# Side-chain chemistry of a minibinder against a histidine kinase helix

A helical surface that mixes exposed hydrocarbon with amides and charges poses a double problem: a binder must cover the greasy patches without leaving polar groups buried and unpaired. The target here is a signal transduction histidine kinase dimerisation/phosphoacceptor domain-containing protein from Bacteroidota.

Target sequence: MATEEQQSLQGDGDFLKLRHDIRNQLSNIQLALAGLEFECDQTNEDLALYLSSIAESAKRIDKLLADHK

Starting 94-residue minibinder: SDDEIARQVVEIRVNVTIEPLSEDVYRVKILVEIVLRSGTVRVLYDEEMIPTDNLIKVILKLGKLRILVAINVDSGKVLARAKGSNAKIIVRVQ

Computed backbone of the complex, before any changes:
Amino acid sequence: MATEEQQSLQGDGDFLKLRHDIRNQLSNIQLALAGLEFECDQTNEDLALYLSSIAESAKRIDKLLADHK
Amino acid sequence: SDDEIARQVVEIRVNVTIEPLSEDVYRVKILVEIVLRSGTVRVLYDEEMIPTDNLIKVILKLGKLRILVAINVDSGKVLARAKGSNAKIIVRVQ
Repeated sequence: MATEEQQSLQGDGDFLKLRHDIRNQLSNIQLALAGLEFECDQTNEDLALYLSSIAESAKRIDKLLADHK
Repeated sequence: SDDEIARQVVEIRVNVTIEPLSEDVYRVKILVEIVLRSGTVRVLYDEEMIPTDNLIKVILKLGKLRILVAINVDSGKVLARAKGSNAKIIVRVQ
């Protein structure tokens, strides 16, 4: 049976990999949003709000992951 | 004219070089080669920039032709998109 310290280190390694993988997907989302903002007519207020809301949520998720130890 | 340029585009080549200068500042070089039927136009963008939410976004304008280059500085990934032409975009990151 693994000790608590060994389980903690294994858990940290698994989380670091998951964090890396999620941040990689967030990078794809952030770039796609930049592309959508570029392609879309920004004078459409509803569309602009949807895009900015998604971008803000992606930013907050990435910050939570970046700040988590 | 600007409209004529957009209609003659065969291919767009985007070469991106990004260099960290400090913790928050990057030197961004973007060489855009616009291949026209009549020849190639080259535009160099070379600026020191601070990312917004890990992104550096540059929009290059040549008449109706508009080219987005977006760089995620954390992942190193680059997106290039064009408006005003159906031409193929080839991206190279250095």

All structures and binding effects are computed, not measured, and may be mistaken. Each round is compared with the template, the best design so far, which changes only where stated. Mutated residues belong to the binder, and the partners they contact belong to the target.

## Round 1: p.Leu55Phe, p.Leu68Val, p.Arg81Lys

On the binder's strands, Leu55 rests against Gln30 and Leu31, Leu68 and Arg81 meet Phe38, and Arg81 pairs with Glu39. Probably, these mutations leave the binder holding the target less tightly. Those contacts survive, but binder Asp53 loses its salt bridge to Lys59; no single mutation can be blamed.

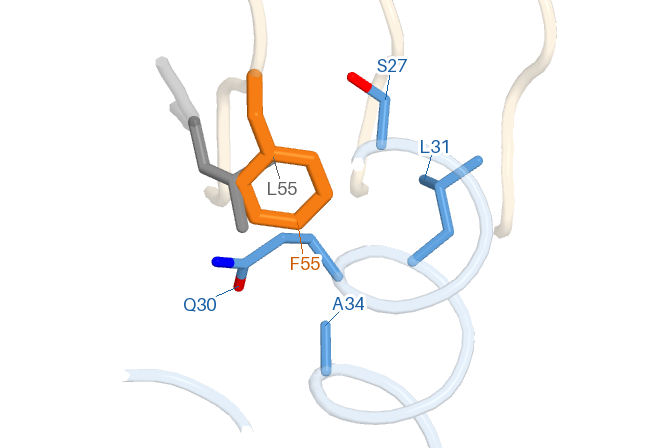
Mutation p.Leu55Phe appears with the old side chain gray, the new orange, and target residues including Gln30 and Leu31 blue. These views use one predicted model apiece and draw its polar contacts as dashes; the text counts only contacts that most of the models share.

## Round 2: p.Ile71Leu

Ile71, on strand 5, only grazes Leu31. The mutation is likely beneficial for binding, and it enters the template. Leu71 remains equally peripheral, while binder Asn54 gains a hydrogen bond to Gln30 and Leu55 leaves Leu31, suggesting an indirect effect.

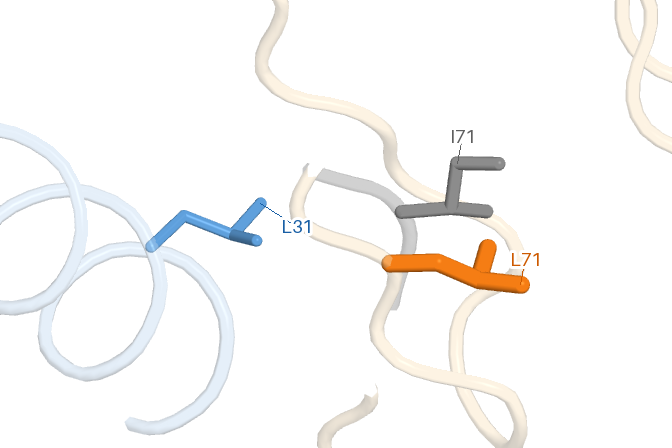
Mutation p.Ile71Leu is shown beside target Leu31.

## Round 3: p.Val10Ile, p.Ala82Pro

Val10, on strand 1, has no lasting partner; Ala82, on strand 6, brushes Phe38. The predicted consequence for complex formation is negligible. Binder Ile59 gains contact with Phe38, but both mutated positions stay marginal, which may explain the tolerance.

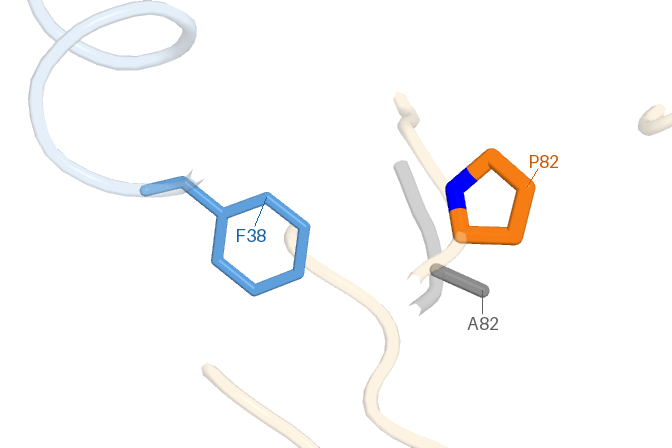
Mutation p.Ala82Pro is shown beside target Phe38.

## Round 4: p.Leu55Phe, p.Lys77Ile

Leu55 lies against Gln30, and Lys77, on strand 6, hydrogen-bonds to Asn28. What this variant is expected to do is reduce binding sharply. Both new side chains reach Leu31, but the Asn28 bond disappears, as do polar links to target Gln30, Lys59 and Asp62. Added hydrophobic contact apparently cannot compensate.

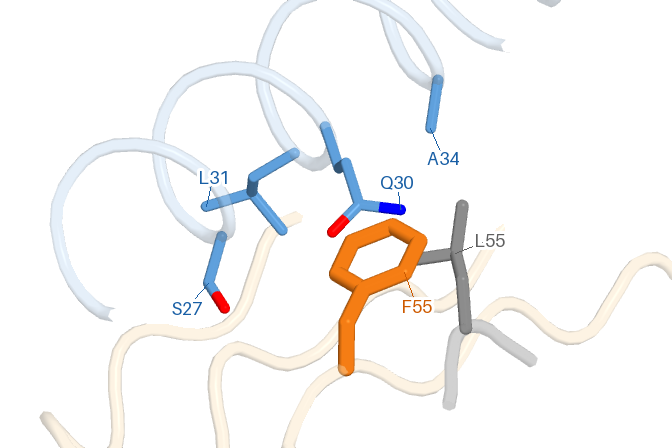
Mutation p.Leu55Phe appears with target Ser27, Gln30, Leu31 and Ala34.

## Round 5: p.Leu55Phe, p.Val73Leu, p.Asp74Ile

Leu55 meets Gln30; in a loop, Val73 lacks steady contact, while Asp74 pairs with Arg23 but sits near the like-charged Asp62. Probably, the trio tightens binding, and it becomes the template. Phe55 retains Gln30, Leu73 grazes Ser27, and Ile74 lies across His20, Arg23 and Asn24. Exchanging repulsion for packing plausibly contributes.

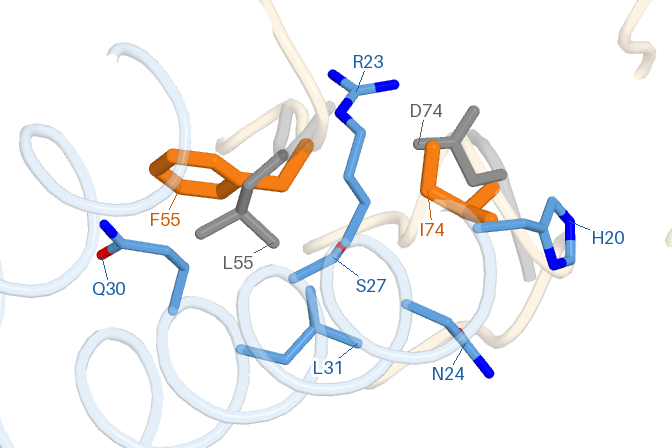
Mutations p.Asp74Ile and p.Leu55Phe appear near target His20, Arg23 and Gln30, with the old binder superimposed on the new pose.

## Round 6: p.Ala70Trp, p.Ala82Val, p.Lys83Ile

Among these strand residues, Ala70 touches Leu31, Ala82 skims Phe38, and Lys83 hydrogen-bonds to the backbone of Phe38 and Glu39. The combination is likely very detrimental to binding. No reliable complex emerges, so crowding by tryptophan and loss of the lysine's bonds remain conjectures.

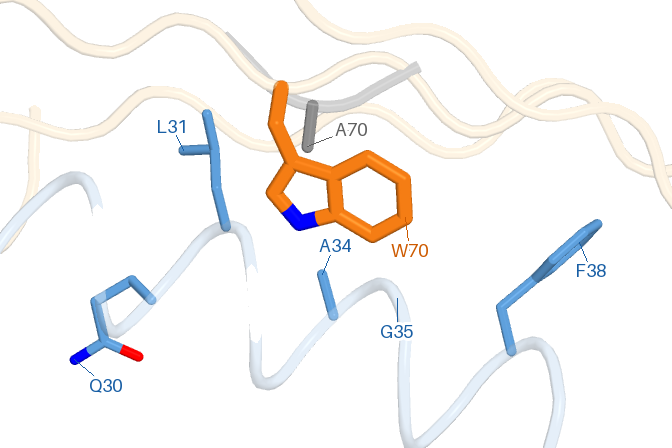
Mutation p.Ala70Trp is overlaid on the earlier pose, near target Leu31, Ala34 and Phe38.

## Round 7: p.Leu71Ile

Leu71 scarcely reaches Ser27 and Leu31. For complex formation, the reversal makes essentially no computed difference. Isoleucine touches both just as lightly, and these contacts do not explain why the position mattered earlier.

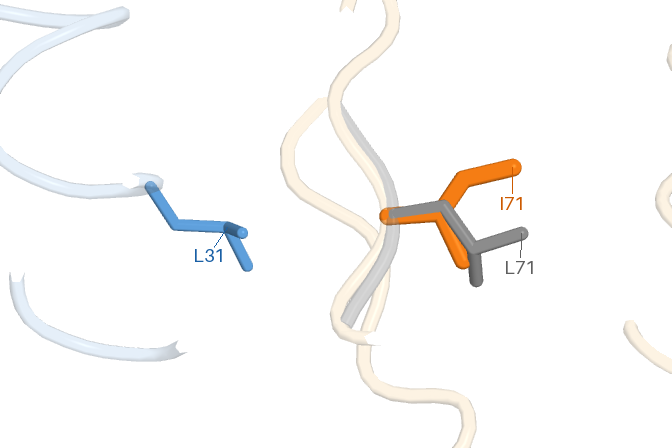
Mutation p.Leu71Ile is shown beside target Leu31.

## Round 8: p.Ala6Asp, p.Ala82Arg

Ala6, in helix 1, has no steady partner, and Ala82 grazes Phe38. What this variant does to predicted binding is essentially nothing. Neither replacement engages further. Binder Glu23 and Asp24 gain salt bridges, perhaps offset by lost contacts with target Ser27.

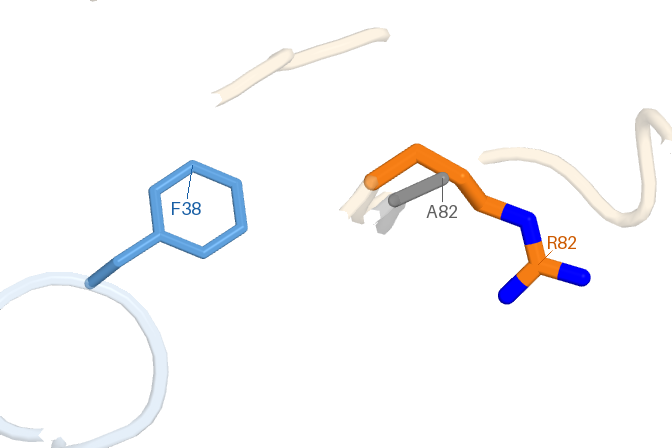
Mutation p.Ala82Arg is shown beside target Phe38.

## Round 9: p.Arg81Ala

Arg81, on strand 6, leans on Phe38 and pairs with Glu39. Probably, truncation leaves the binder less tightly bound. Alanine still touches Phe38 but cannot form the salt bridge, the likeliest cost.

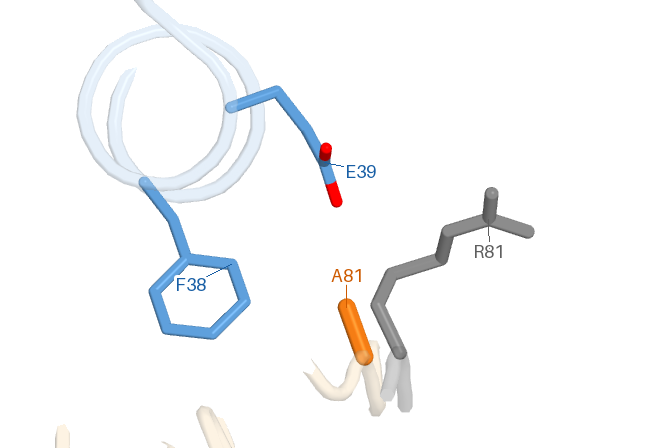
Mutation p.Arg81Ala appears with target Phe38 and Glu39.

## Round 10: p.Phe55Leu

Phe55, on strand 4, rests on Gln30. The mutation is likely detrimental to binding. Leucine only skims Gln30, Leu31 and Ala34, and binder Asn54 loses hold of Ser27. The broader ring seems to fit this template better, so the losses in rounds 1 and 4 may reflect its companion mutations or context.

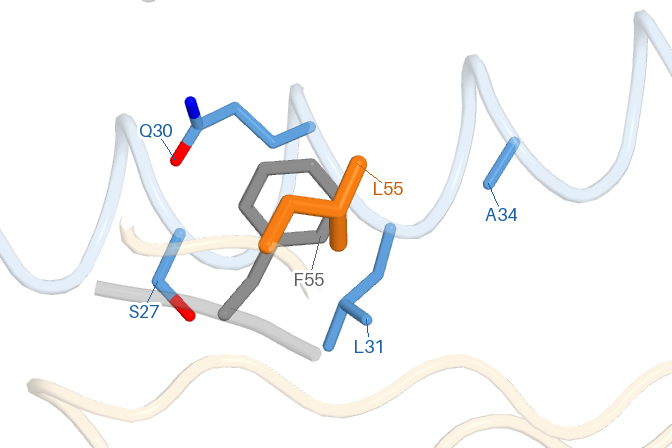
Mutation p.Phe55Leu appears with target Ser27, Gln30, Leu31 and Ala34.

## Round 11: p.Glu23Ser, p.Pro51Thr

Loop residue Glu23 has no stable partner; Pro51, on strand 3, hydrogen-bonds through its backbone to target Arg23. The modelled consequence for complex formation is a gain, and both mutations join the template. Neither new residue steadily contacts the target, but binder Thr52 takes over the backbone bond and Asp24 pairs with Arg19 and Arg23, suggesting better-placed loops.

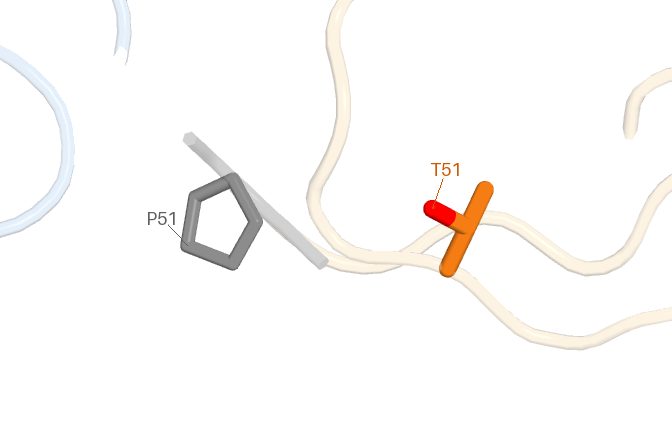
Mutation p.Pro51Thr appears with the old binder superimposed on the new pose and no target residue close enough to draw.

## Round 12: p.Phe55Leu, p.Asn72Leu

Phe55 now covers Gln30 and Leu31, while Asn72, on strand 5, hydrogen-bonds to Asn24, Ser27 and Asn28. This variant is expected to reduce binding greatly. Leu55 keeps only Leu31, and Leu72 touches Ser27 and Leu31 without hydrogen bonds, probably compounding the loss of the ring.

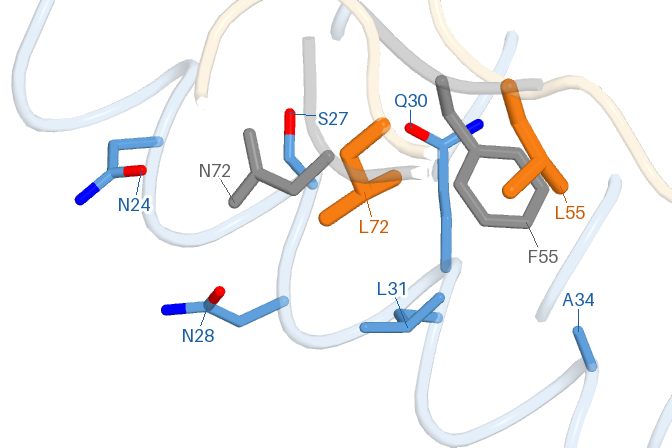
Mutations p.Asn72Leu and p.Phe55Leu appear with target Asn24, Ser27, Asn28 and Leu31.

## Round 13: p.Ile74Leu

Ile74 sits against His20, Arg23 and Asn24. Probably, its isomer leaves the binder attached less tightly. Leucine keeps the same partners, so contacts offer no explanation; isoleucine's β-branched shape may suit the loop better.

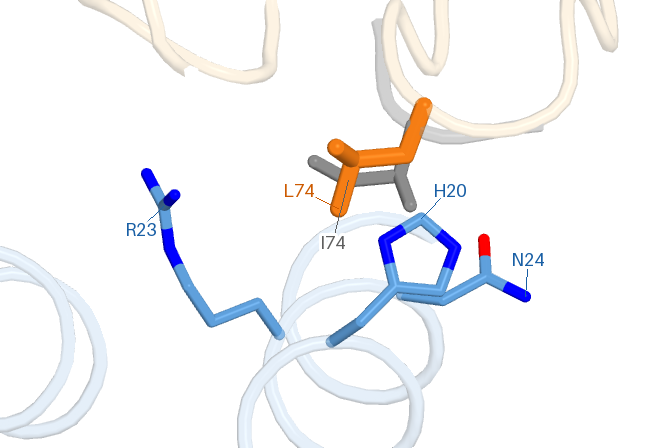
Mutation p.Ile74Leu appears with target His20, Arg23 and Asn24.

## Round 14: p.Ala82Gln

Ala82 lies at the fringe of Phe38. The mutation is likely neutral for binding. Glutamine makes equally faint contact, consistent with a side chain that contributes little to the interface.

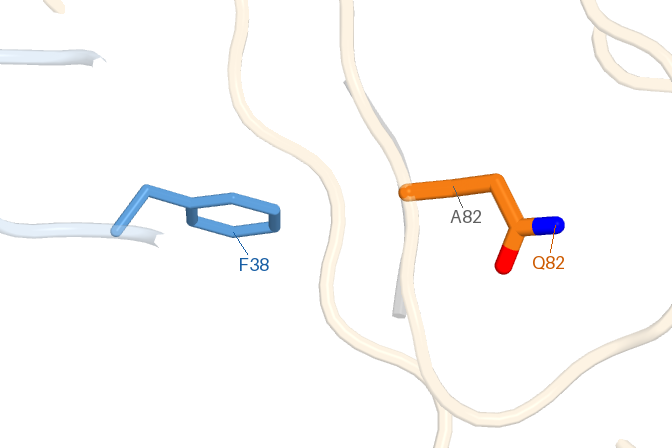
Mutation p.Ala82Gln is shown beside target Phe38.

## Round 15: p.Asn72Val

Asn72 bonds to Asn24, Ser27 and Asn28 while touching Leu31. The predicted consequence for complex formation is a large loss. Valine preserves the packing but none of these bonds, and binder Asn54's bonding is also disturbed. Like leucine, it presumably covers polar groups without satisfying them.

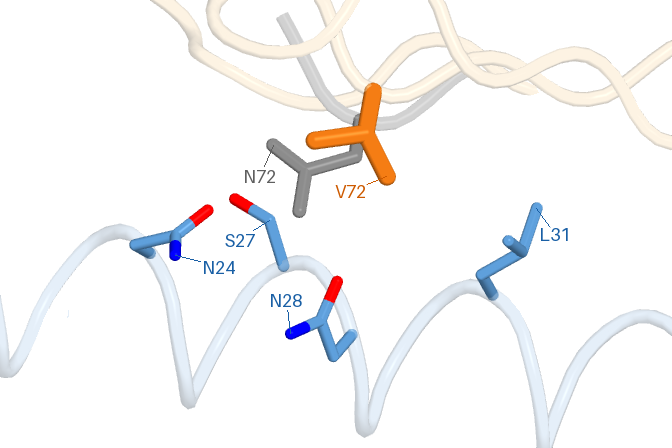
Mutation p.Asn72Val appears with target Asn24, Ser27, Asn28 and Leu31.

## Round 16: p.Ser75Pro, p.Arg81Pro

Loop residue Ser75 brushes Asn24, and Arg81 engages Phe38 and Glu39. What the variant does to modelled binding is reduce it severely. Pro75 has no steady contact, and Pro81 keeps Phe38 without the salt bridge. Lacking a backbone amide hydrogen, proline may also distort strand 6 here.

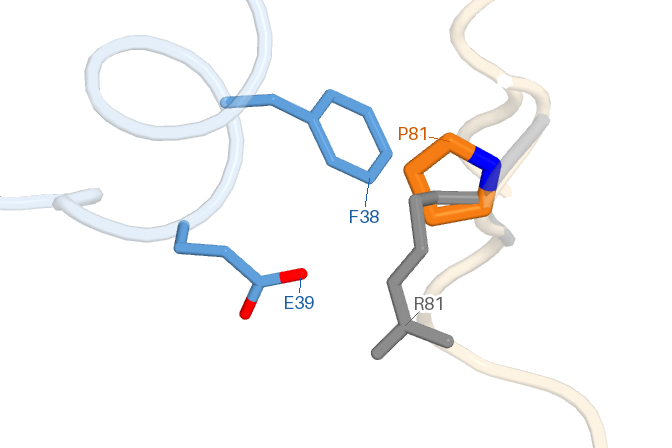
Mutation p.Arg81Pro appears with target Phe38 and Glu39.

## Round 17: p.Phe55Lys

Phe55 spans Gln30 and Leu31. Probably, lysine loosens the binder's hold. It retains Gln30 but not Leu31, suggesting that a flexible, charged chain covers this patch less well than a ring.

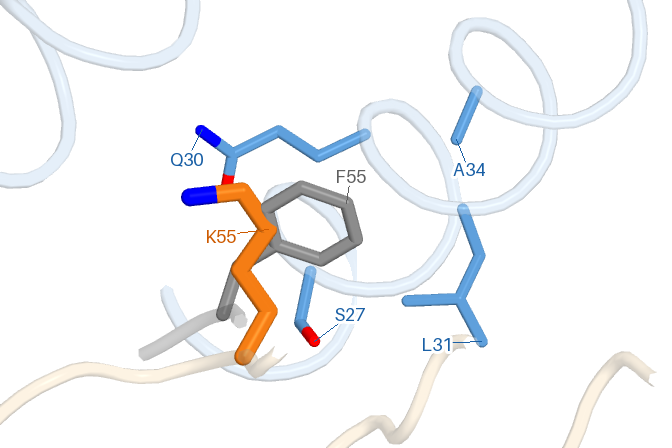
Mutation p.Phe55Lys appears with target Ser27, Gln30, Leu31 and Ala34.

## Round 18: p.Asp24Glu, p.Ile59Ser, p.Ser75Thr

Loop residue Asp24 pairs with Arg19, Arg23 and Lys69; Ile59, on strand 4, grazes Phe38; and Ser75 skims target Asn24. The set is likely detrimental to binding. Glu24 misses Arg23, Ser59 loses contact and Thr75 stays marginal, while binder Asn72 sheds some interactions. Any of these losses could contribute.

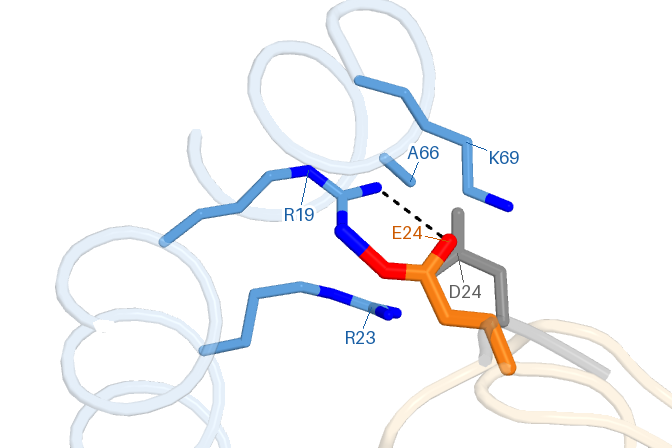
Mutation p.Asp24Glu appears with target Arg19, Arg23, Ala66 and Lys69.

## The design carrying p.Glu23Ser, p.Pro51Thr, p.Leu55Phe, p.Ile71Leu, p.Val73Leu and p.Asp74Ile

The round 11 template is the best overall, and is predicted to bind far better than the start.

Final sequence: SDDEIARQVVEIRVNVTIEPLSSDVYRVKILVEIVLRSGTVRVLYDEEMITTDNFIKVILKLGKLRILVALNLISGKVLARAKGSNAKIIVRVQ

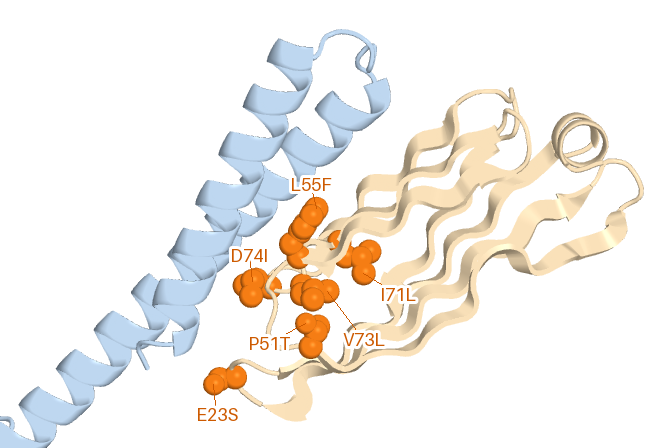
The final complex shows the target in pale blue, the binder in pale orange, and side chains differing from the start as orange spheres.

The predictions favor a binder that matches the target's alternating chemistry. The clearest preference is for asparagine at binder position 72, hydrogen-bonding to target Asn24, Ser27 and Asn28. Around it, they favor an aromatic ring at 55 over Gln30 and Leu31, and isoleucine at 74 against His20, Arg23 and Asn24.

At the ends of the site they favor complementary charges: binder Arg81 for target Glu39 and, on less direct evidence, binder Asp24 for target Arg19, Arg23 and Lys69. Binder Asn54, Lys57 and Lys83 add polar links, while Leu68 and Leu79 cover target Phe38 and Leu31 respectively, though none is tested alone. Position 82 tolerates varied side chains. The changes to avoid are aliphatic residues at 72, leucine or lysine at 55, leucine at 74 and removal of the charge at 81; tryptophan at 70 and isoleucine at 77 or 83 are suspect, but are seen only in combination.